# A nanobody on the helix and loops of guanylate kinase

The surface I want you to picture is a short helix carrying positively charged side chains, an asparagine-bearing loop just after it, and a second loop offering a leucine and an isoleucine. It belongs to guanylate kinase from Eubacteriales, and our binder, a nanobody of 113 residues, covered all three pieces. Every structure and every effect on binding here was inferred by computation, and none was observed in an experiment.

Here is the target: MNKLICLMGKSCTGKDTIYKRLVADKELNLNILVPYTTRPIRKNELSGIEYHFVSEEEYEKFALEGAILEDRAYNTAHGIWRYFTIRDEQMISSDGNYIYIGTLEAYNKLKEKLGDDKVLPVYIEVDDSIRIDRAVRREHKQAEPKFVEMCRRFLADTEDFSDENLEAAGIKDRFRNEDLDECLSEVKAYIVRNTIGHQG

And here is the starting nanobody: QVQLQESGGGLVQAGGSLRLSCAASGNIDDLAMMGWYRQAPGKEREFVAAILLNGNTNYADSVKGRFTISRDNAKNTVYLQMNSLKPEDTAVYYCASWKGEYWGQGTQVTVSS

Predicted complex (target, then binder):
């Protein structure tokens, strides 16, 4: 593995669109990293895409084998849910670049495990006024809108990606997604600069 | 709009082989990740394999070493070569693009003992 690109951003910053465009970019030639979870799969989710959905027993097997790069556990009303990243043999033996969408916590833990020079952060941001407007519009399009949960997600993202937490994580560059094509151009240039052995 | 059309399903004896095809059309971004999923009677739909435009692949543990996913980007067609088939592989197989945003109608694979 040459670099692991951690794409991050609050909800409704357009990071999923940017992710799709980066994965489709033949010049970047990116591979995807799919994380693991023990939480139950949701109706519109598929194992192997958003997450590998596995049992607690499978998690314990990975842990005994020493295969876990980072993990987090949350107490929920339905028990303990785990989120984790596995050291994949294809990834280990590759000279390729990998990308995933992650949390700031996952980025920090992966950086500690793999080294600062192996994990490249890409943080996408948009003004909160634009972000909340997008969130409301998206929620109106749902069959059963859940505005209270939308608000909880908005507030949780604000806390998780606070300026203090971004600074503590060493996030020095933020990519503003006001114009998608401009943001993509900047992100692509940043990735190219940091994946061809450029030393800054 | 993405359109996906599967073919190649059928009845086969255990230990046999089948090759599924998925003809796709749509925006290149939506076709950047293509994959196969399956749903056995009474079970949840599960991931089988995925392939990126750059040829990189990802497989479910249950099919590693037996199944091979490939794509022909000039034809926008994705294939699943299924070898050493087991009765447990019996399912409806679905072609999907970009994280399951788009689905084909499915093709039945039945593996008899």
């Amino acid at each position: 593995m040459n670099k692991l690109i951690c794409l991050m951003g609050k909800s409704c910053t357009g990071k999923d669109t940017i992710y799709k465009r980066l994965v489709a970019d033949k010049e970047l030639n990116l591979n995807i990293l799919v994380p693991y979870t023990t939480r139950p799969i949701r109706k519109n989710e598929l194992s192997g895409i958003e997450y590998h959905f596995v049992s607690e027993e499978e998690y314990e097997k990975f842990a005994l084998e020493g295969a876990i790069l980072e993990d987090r556990a949350y107490n929920t009303a339905h028990g303990i849910w785990r989120y984790f990243t596995i050291r994949d043999e294809q990834m280990i033996s590759s000279d390729g670049n990998y990308i995933y969408i992650g949390t700031l916590e996952a980025y920090n833990k992966l950086k500690e495990k793999l080294g600062d020079d192996k994990v490249l952060p890409v943080y996408i941001e948009v003004d909160d006024s634009i972000r909340i407007d997008r969130a409301v519009r998206r929620e109106h399009k749902q069959a059963e809108p859940k505005f209270v949960e939308m608000c909880r997600r908005f507030l949780a993202d604000t806390e998780d990606f606070s300026d203090e937490n971004l600074e503590a994580a060493g996030i020095k560059d933020r990519f503003r997604n006001e114009d998608l094509d401009e943001c993509l151009s900047e992100v692509k240039a940043y990735i190219v600069r940091n994946t061809i052995g450029h030393q800054g | 709009q993405v359109q996906l059309q599967e073919s190649g399903g059928g009845l086969v004896q255990a230990g046999g082989s089948l090759r599924l095809s998925c003809a796709a059309s749509g925006n290149i971004d939506d076709l950047a990740m293509m994959g196969w999923y399956r749903q056995a009677p009474g079970k949840e739909r599960e991931f089988v394999a995925a392939i990126l435009l750059n040829g990189n692949t990802n497989y479910a543990d249950s099919v590693k070493g037996r199944f091979t996913i490939s794509r022909d980007n000039a034809k926008n067609t994705v294939y699943l070569q299924m070898n050493s088939l087991k009765p447990e592989d019996t399912a409806v197989y679905y072609c999907a693009s970009w994280k399951g945003e788009y689905w084909g109608q499915g093709t039945q694979v039945t593996v008899s003992s």

I number each chain sequentially, without an antibody numbering scheme. At the start, the binder's CDR1 loop lay against the helix, with salt bridges to target Lys20 and Arg21. CDR2 hydrogen-bonded to the loop around target Asn29 and Asn31. CDR3 reached the helix and target Ile49, while the framework covered target Leu46 through Ile49.

In each round, a script made replacements in the best design so far, which I call the parent. Replacements are always in the binder.

## The CDR2 and CDR3 loops

Round 1 paired Leu53Phe with Gly100Val. The leucine, in CDR2, had rested on target Ala24, and the glycine, in CDR3, had only grazed target Leu46. Under this pair, predicted affinity fell steeply, and no reliable binding pose emerged. The ring may have crowded the helix, or valine may have restricted a backbone that needed glycine's freedom. We kept the parent.

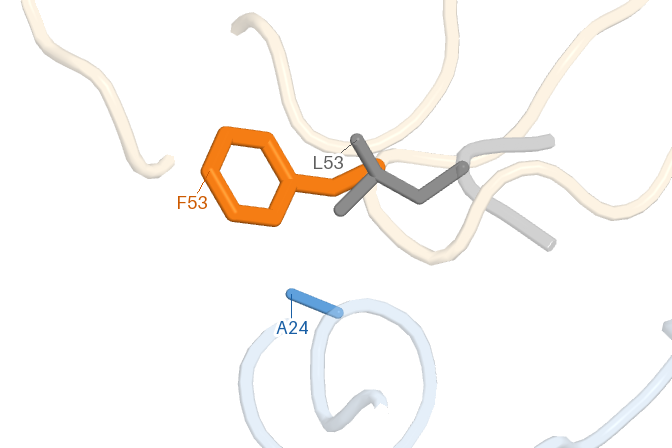
Leu53Phe is shown beside target Ala24, with the old side chain gray, the new one orange and target residues blue, as in all the close-ups. Dashes in these pictures mark polar contacts in a single prediction; the text follows the consensus of the predictions, so the two can differ.

Round 2 tried Lys99Leu in CDR3, where the lysine had packed against target Ile49. Introducing it lowered predicted affinity, so it was set aside. Leucine still packed against Ile49, and the contacts did not explain the loss.

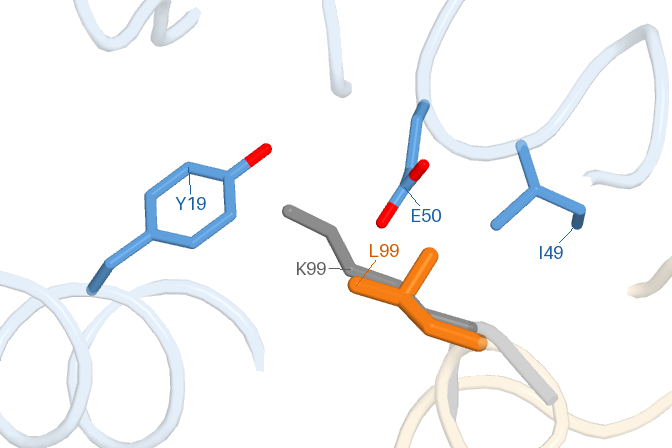
Lys99Leu is shown with target Tyr19, Ile49 and Glu50.

Round 3 combined Asn54Leu and Trp98Tyr. The CDR2 asparagine had hydrogen-bonded to target Asn29 and the backbone of Leu30, and the CDR3 tryptophan had lain across target Tyr19, Lys20 and Val23. My guess from the modelling is that the pair greatly weakened binding, and it was dropped. There was no trustworthy pose to inspect, but a leucine side chain cannot hydrogen-bond and tyrosine covers less surface, so either could have contributed.

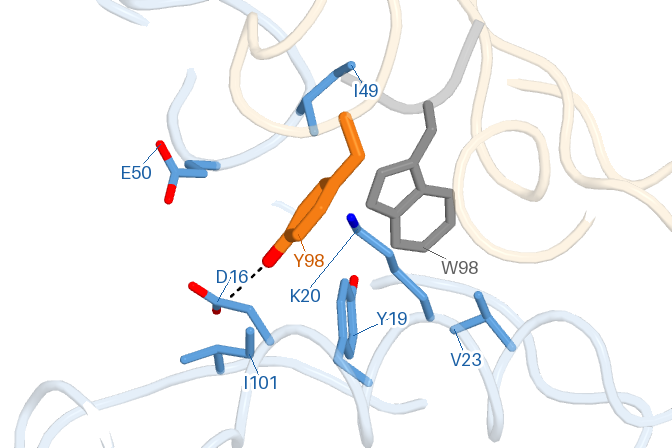
Trp98Tyr is shown among target residues including Tyr19, Lys20 and Val23.

Round 4 put Asn54Tyr together with Lys99Leu, changing the hydrogen-bonding partner of target Asn29 and Leu30 and the lysine on target Ile49. Versus the parent, this variant was predicted to be the weaker binder, and it went no further. The tyrosine traded those hydrogen bonds for packing on target Asp25 and Lys26, while leucine stayed on Ile49. Since Lys99Leu had already fared worse alone, the tyrosine's share was unclear.

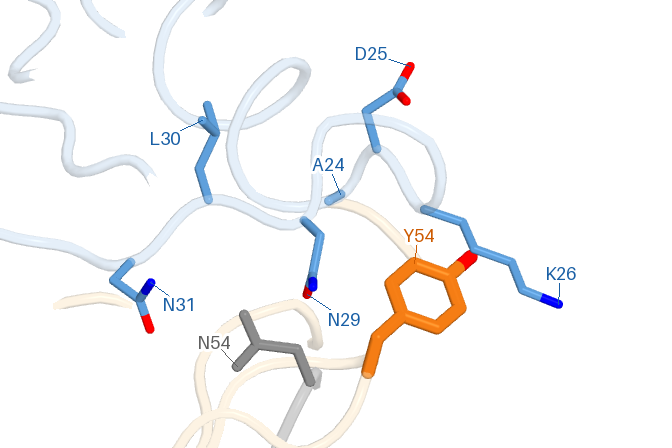
Asn54Tyr is shown with target Asp25, Lys26, Asn29, Leu30 and Asn31.

## Around the target's two isoleucines

Round 5 made the single replacement Met33Trp in CDR1, where methionine had just brushed target Ile32 and Ile49. Under Met33Trp, computed affinity moved upward, and this became the new parent. The tryptophan packed against Ile49. I infer that its broad ring filled space beside that hydrophobic side chain which the slender methionine had left open.

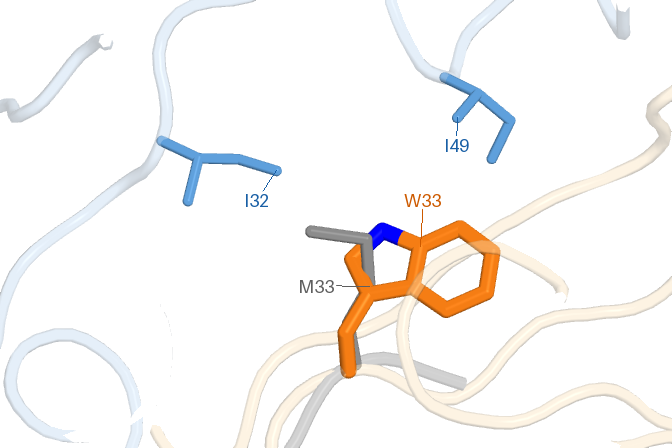
Met33Trp is shown with target Ile32 and Ile49.

Round 6 brought Leu52Phe and Trp98Ala. The CDR2 leucine had packed on target Asn31 and Ile32, and the tryptophan on target Tyr19, Lys20 and Val23. Introducing them sharply lowered predicted affinity, and the parent stood. The pose was too uncertain to read. Alanine would have left much of that helix patch uncovered, though a poorly fitting phenylalanine was possible too.

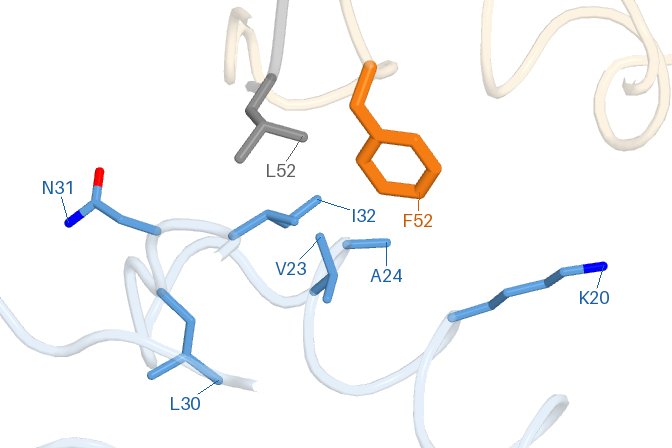
Leu52Phe is shown among target residues including Asn31 and Ile32.

## The helix face and the asparagine loop

Round 7 joined Asn56Pro to Glu101Gln. In the parent, the CDR2 asparagine hydrogen-bonded to target Asn31 and Gln90, and the CDR3 glutamate formed a salt bridge with target Lys20. My guess, on the computed evidence, is that the pair made binding much weaker, so it was discarded. Proline kept only a faint contact with Asn31, and glutamine offered Lys20 a neutral hydrogen bond. Both losses of polar chemistry could have mattered.

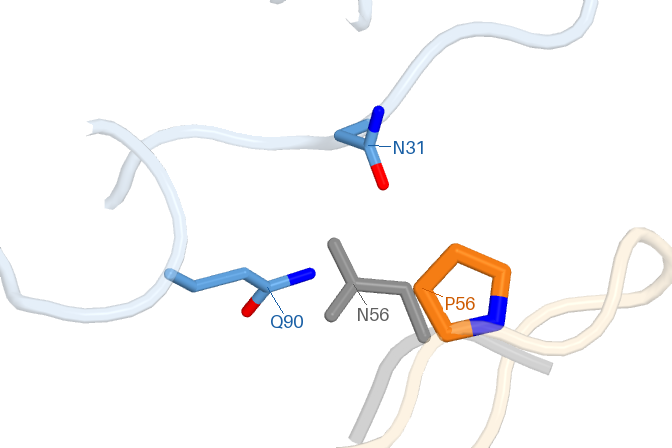
Asn56Pro is shown with target Asn31 and Gln90.

Round 8 changed CDR1 with Asp29Ile and Ala32Tyr. The aspartate had packed on target Lys20, Arg21 and Ala24 and formed a salt bridge with Arg21, while the alanine sat against target Val23 and Ala24. Beside the parent, this was probably a far weaker binder by prediction, and it was left behind. No dependable pose was found. I suspect tyrosine lacked room so close to the helix, but it was never tested alone.

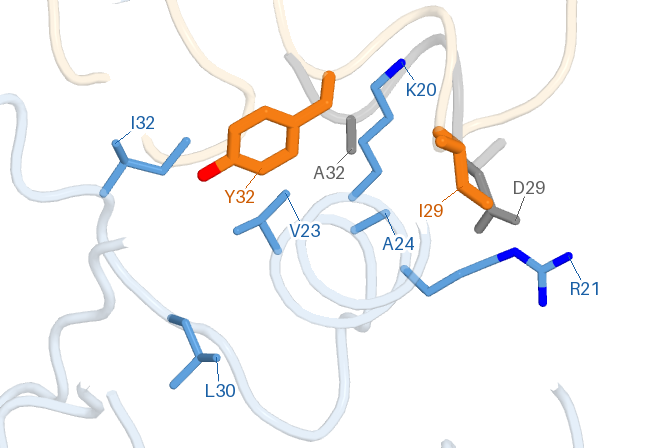
Asp29Ile and Ala32Tyr are shown with target Lys20, Arg21, Val23 and Ala24.

Round 9 tested Trp33Phe and Glu101Gln, altering the ring on target Ile49 and the acid paired with target Lys20. Under these replacements, modelled affinity dropped a long way, and neither was kept. The binder had no convincing placement. A smaller ring and a missing charge were both plausible causes.

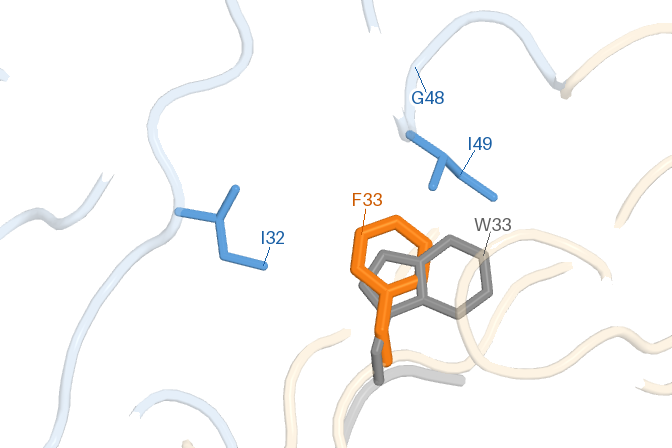
Trp33Phe is shown with target Ile32, Gly48 and Ile49.

Round 10 combined Thr57Asn with Glu101Lys. The CDR2 threonine had scarcely reached target Gln90, and the glutamate had its salt bridge to target Lys20. Introducing the pair cut predicted affinity severely, leaving the parent in place. The asparagine remained just as marginal, but the new lysine put positive charge next to Lys20, and the pose shifted. Repulsion seemed the likelier explanation, though it was not isolated.

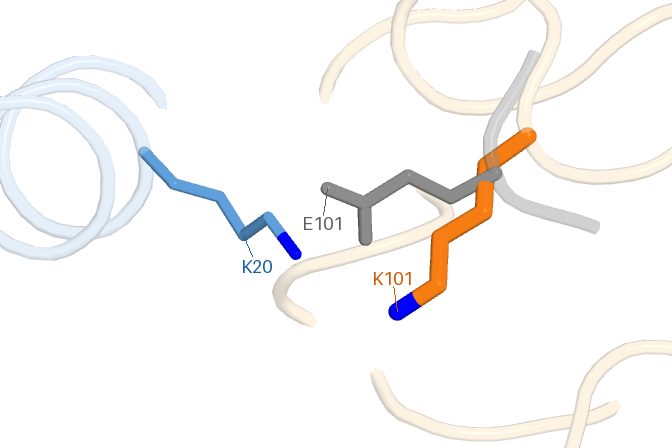
Glu101Lys is shown with target Lys20.

Round 11 paired Asn56His with Trp98Leu, replacing the hydrogen-bonding partner of target Asn31 and Gln90 and the ring on target Tyr19, Lys20 and Val23. I would guess from the prediction that binding weakened greatly, and the variant was dropped. It gave no credible pose. As with tyrosine and alanine, a smaller residue at binder position 98 may have covered too little, although each came with a second replacement.

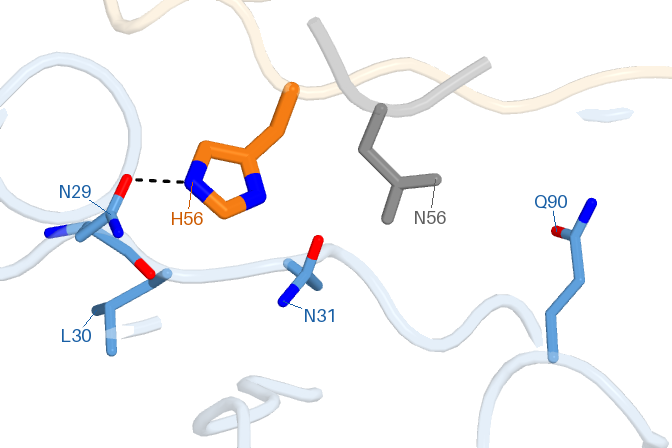
Asn56His is shown with target Asn29, Leu30, Asn31 and Gln90.

Round 12 tried Asn54Thr alone, at the residue hydrogen-bonded to target Asn29 and the Leu30 backbone. Versus the parent, it was the weaker binder in the model and was not retained. Threonine merely packed on Asn29, and binder Asp29 lost its packing on target Lys20. Being polar was apparently not enough, and I infer that the site suited the reach and geometry of asparagine's amide.

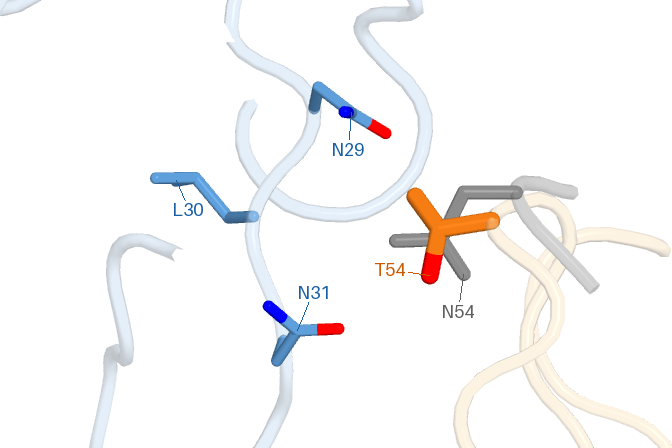
Asn54Thr is shown with target Asn29, Leu30 and Asn31.

## CDR1 along the helix

Round 13 made Ile28Pro and Asp29Glu. The isoleucine had grazed target Ala24, and the aspartate had lain on target Lys20, Arg21 and Ala24, salt-bridged to Arg21. Under this pair, predicted affinity hardly moved, so the parent stayed. Proline made no lasting contact, while glutamate kept the salt bridge and the packing on Lys20 and Arg21. Binder Lys99 gained a hydrogen bond to target Tyr19, but binder Asn54 lost its bond to the Leu30 backbone and Asn56 its packing on Asn31. Gains and losses may have cancelled.

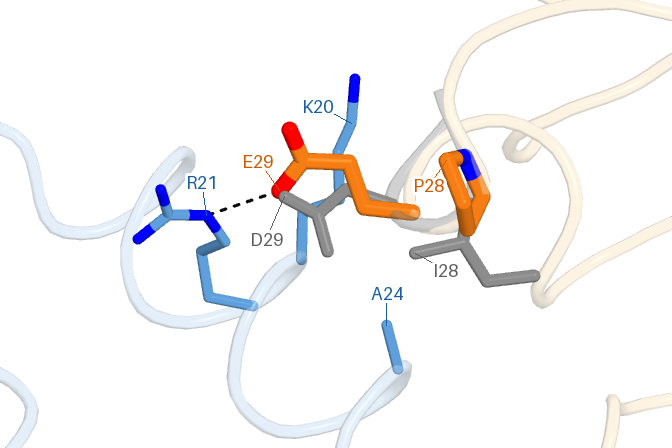
Asp29Glu and Ile28Pro are shown with target Lys20, Arg21 and Ala24.

Round 14 put Ile28Phe and Asp29Trp at those same positions, beside target Ala24 and against target Lys20 and Arg21. Introducing them kept computed affinity about level, and the parent was unchanged. Phenylalanine packed on Ala24 and tryptophan on Lys20 and Arg21, while the salt bridge went, as did binder Asn56's packing on Asn31. Lysine and arginine have long hydrocarbon stems, so added packing may have made up for the lost charge.

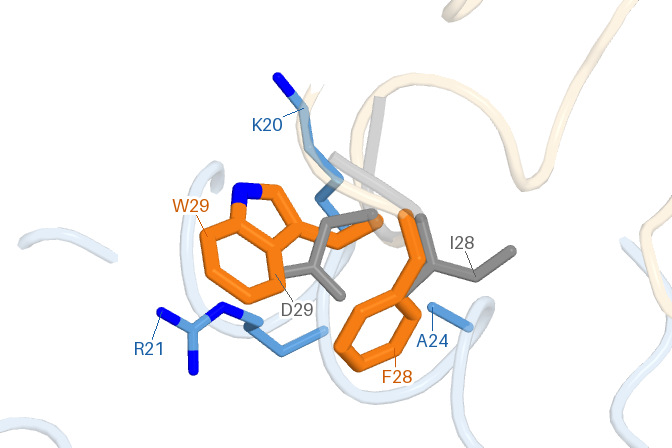
Asp29Trp and Ile28Phe are shown with target Lys20, Arg21 and Ala24.

Round 15 tried Asp29Gly, again at the aspartate that packed along the helix and paired with target Arg21. My guess from the model is that it weakened binding, and it was set aside. Glycine only skimmed Lys20 and Ala24, and binder Leu52 and Asn56 stopped packing on target Asn31. Here, it seems, nothing compensated for losing both charge and packing.

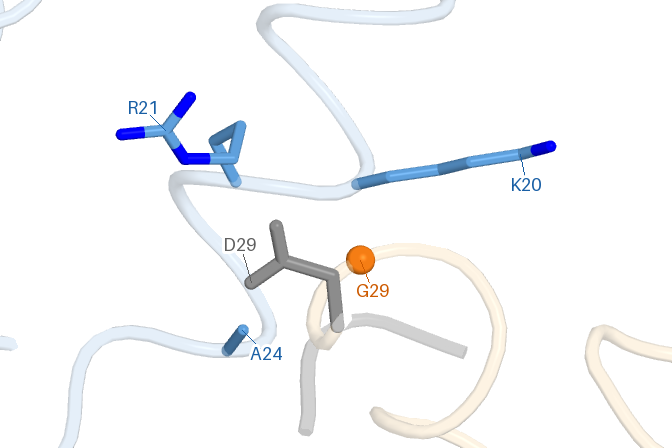
Asp29Gly is shown with target Lys20, Arg21 and Ala24.

Round 16 combined Asp29Glu with Leu53Ile, changing the partner of target Arg21 and the CDR2 leucine on target Ala24. Versus the parent, this was predicted to be the stronger binder, and both replacements were carried forward. Glutamate packed on Lys20 and Arg21, this time without a salt bridge, and binder Asn56 lost its packing on Asn31. Isoleucine reached target Lys26 as well as Ala24. That extra packing may have helped, but neither replacement was tested alone.

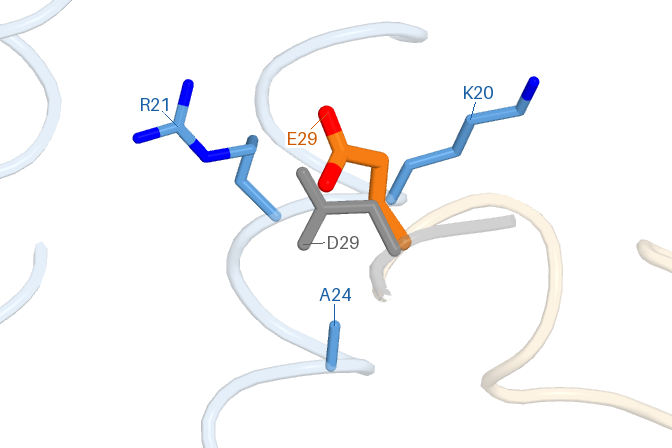
Asp29Glu is shown with target Lys20, Arg21 and Ala24.

Round 17 paired Ile28Glu with Lys99Leu. The isoleucine had lightly touched target Ala24, and the lysine had packed on target Ile49. Under this pair, predicted affinity rose, giving us a new parent. Glutamate formed a salt bridge with target Lys26, while leucine only brushed target Tyr19, Ile32 and Ile49. The salt bridge was the more tempting explanation, since Lys99Leu alone had fared worse, but that was in a different parent, so the credit stayed uncertain.

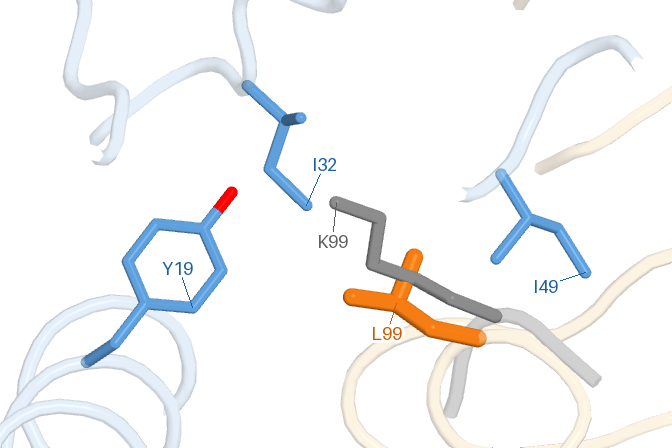
Lys99Leu is shown with target Tyr19, Ile32 and Ile49.

## The whole interface

That design was the best overall, carrying Ile28Glu, Asp29Glu, Met33Trp, Leu53Ile and Lys99Leu. It had a confidently modelled interface and was predicted to bind far better than the start.

Here is its sequence: QVQLQESGGGLVQAGGSLRLSCAASGNEEDLAWMGWYRQAPGKEREFVAAILINGNTNYADSVKGRFTISRDNAKNTVYLQMNSLKPEDTAVYYCASWLGEYWGQGTQVTVSS

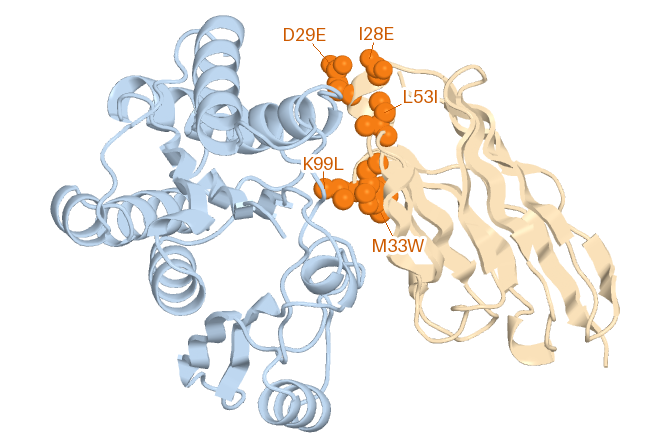
The whole final complex is shown with the target pale blue, the binder pale orange and the side chains that differ from the start as orange spheres.

So what did this target want? The predictions favored acids facing its lysines: binder Glu28 at Lys26, and binder Asp30 and Glu101 at Lys20. Binder position 29 seemed to need a side chain that packed on Lys20 and Arg21, with the salt bridge dispensable.

They also favored hydrophobic cover, with binder Trp98 on Tyr19, Lys20 and Val23, a small Ala32 and an aliphatic Ile53 on Ala24, and Leu52 on Asn31 and Ile32. Binder Tyr37 and Trp103, never varied, covered the Leu46 loop. Tryptophan was favored at binder position 33, although its packing on Ile49 was no longer evident in the final model. For the target's polar loop and Gln90, the predictions favored asparagines at binder positions 54 and 56.

The clearest things to avoid, as predicted from single replacements, were glycine at binder position 29 and threonine at 54. On the less certain evidence of pairs, I would also avoid shrinking Trp98 or Trp33, putting rings at binder positions 32, 52 or 53, replacing Asn56, and neutralizing or reversing the charge of Glu101.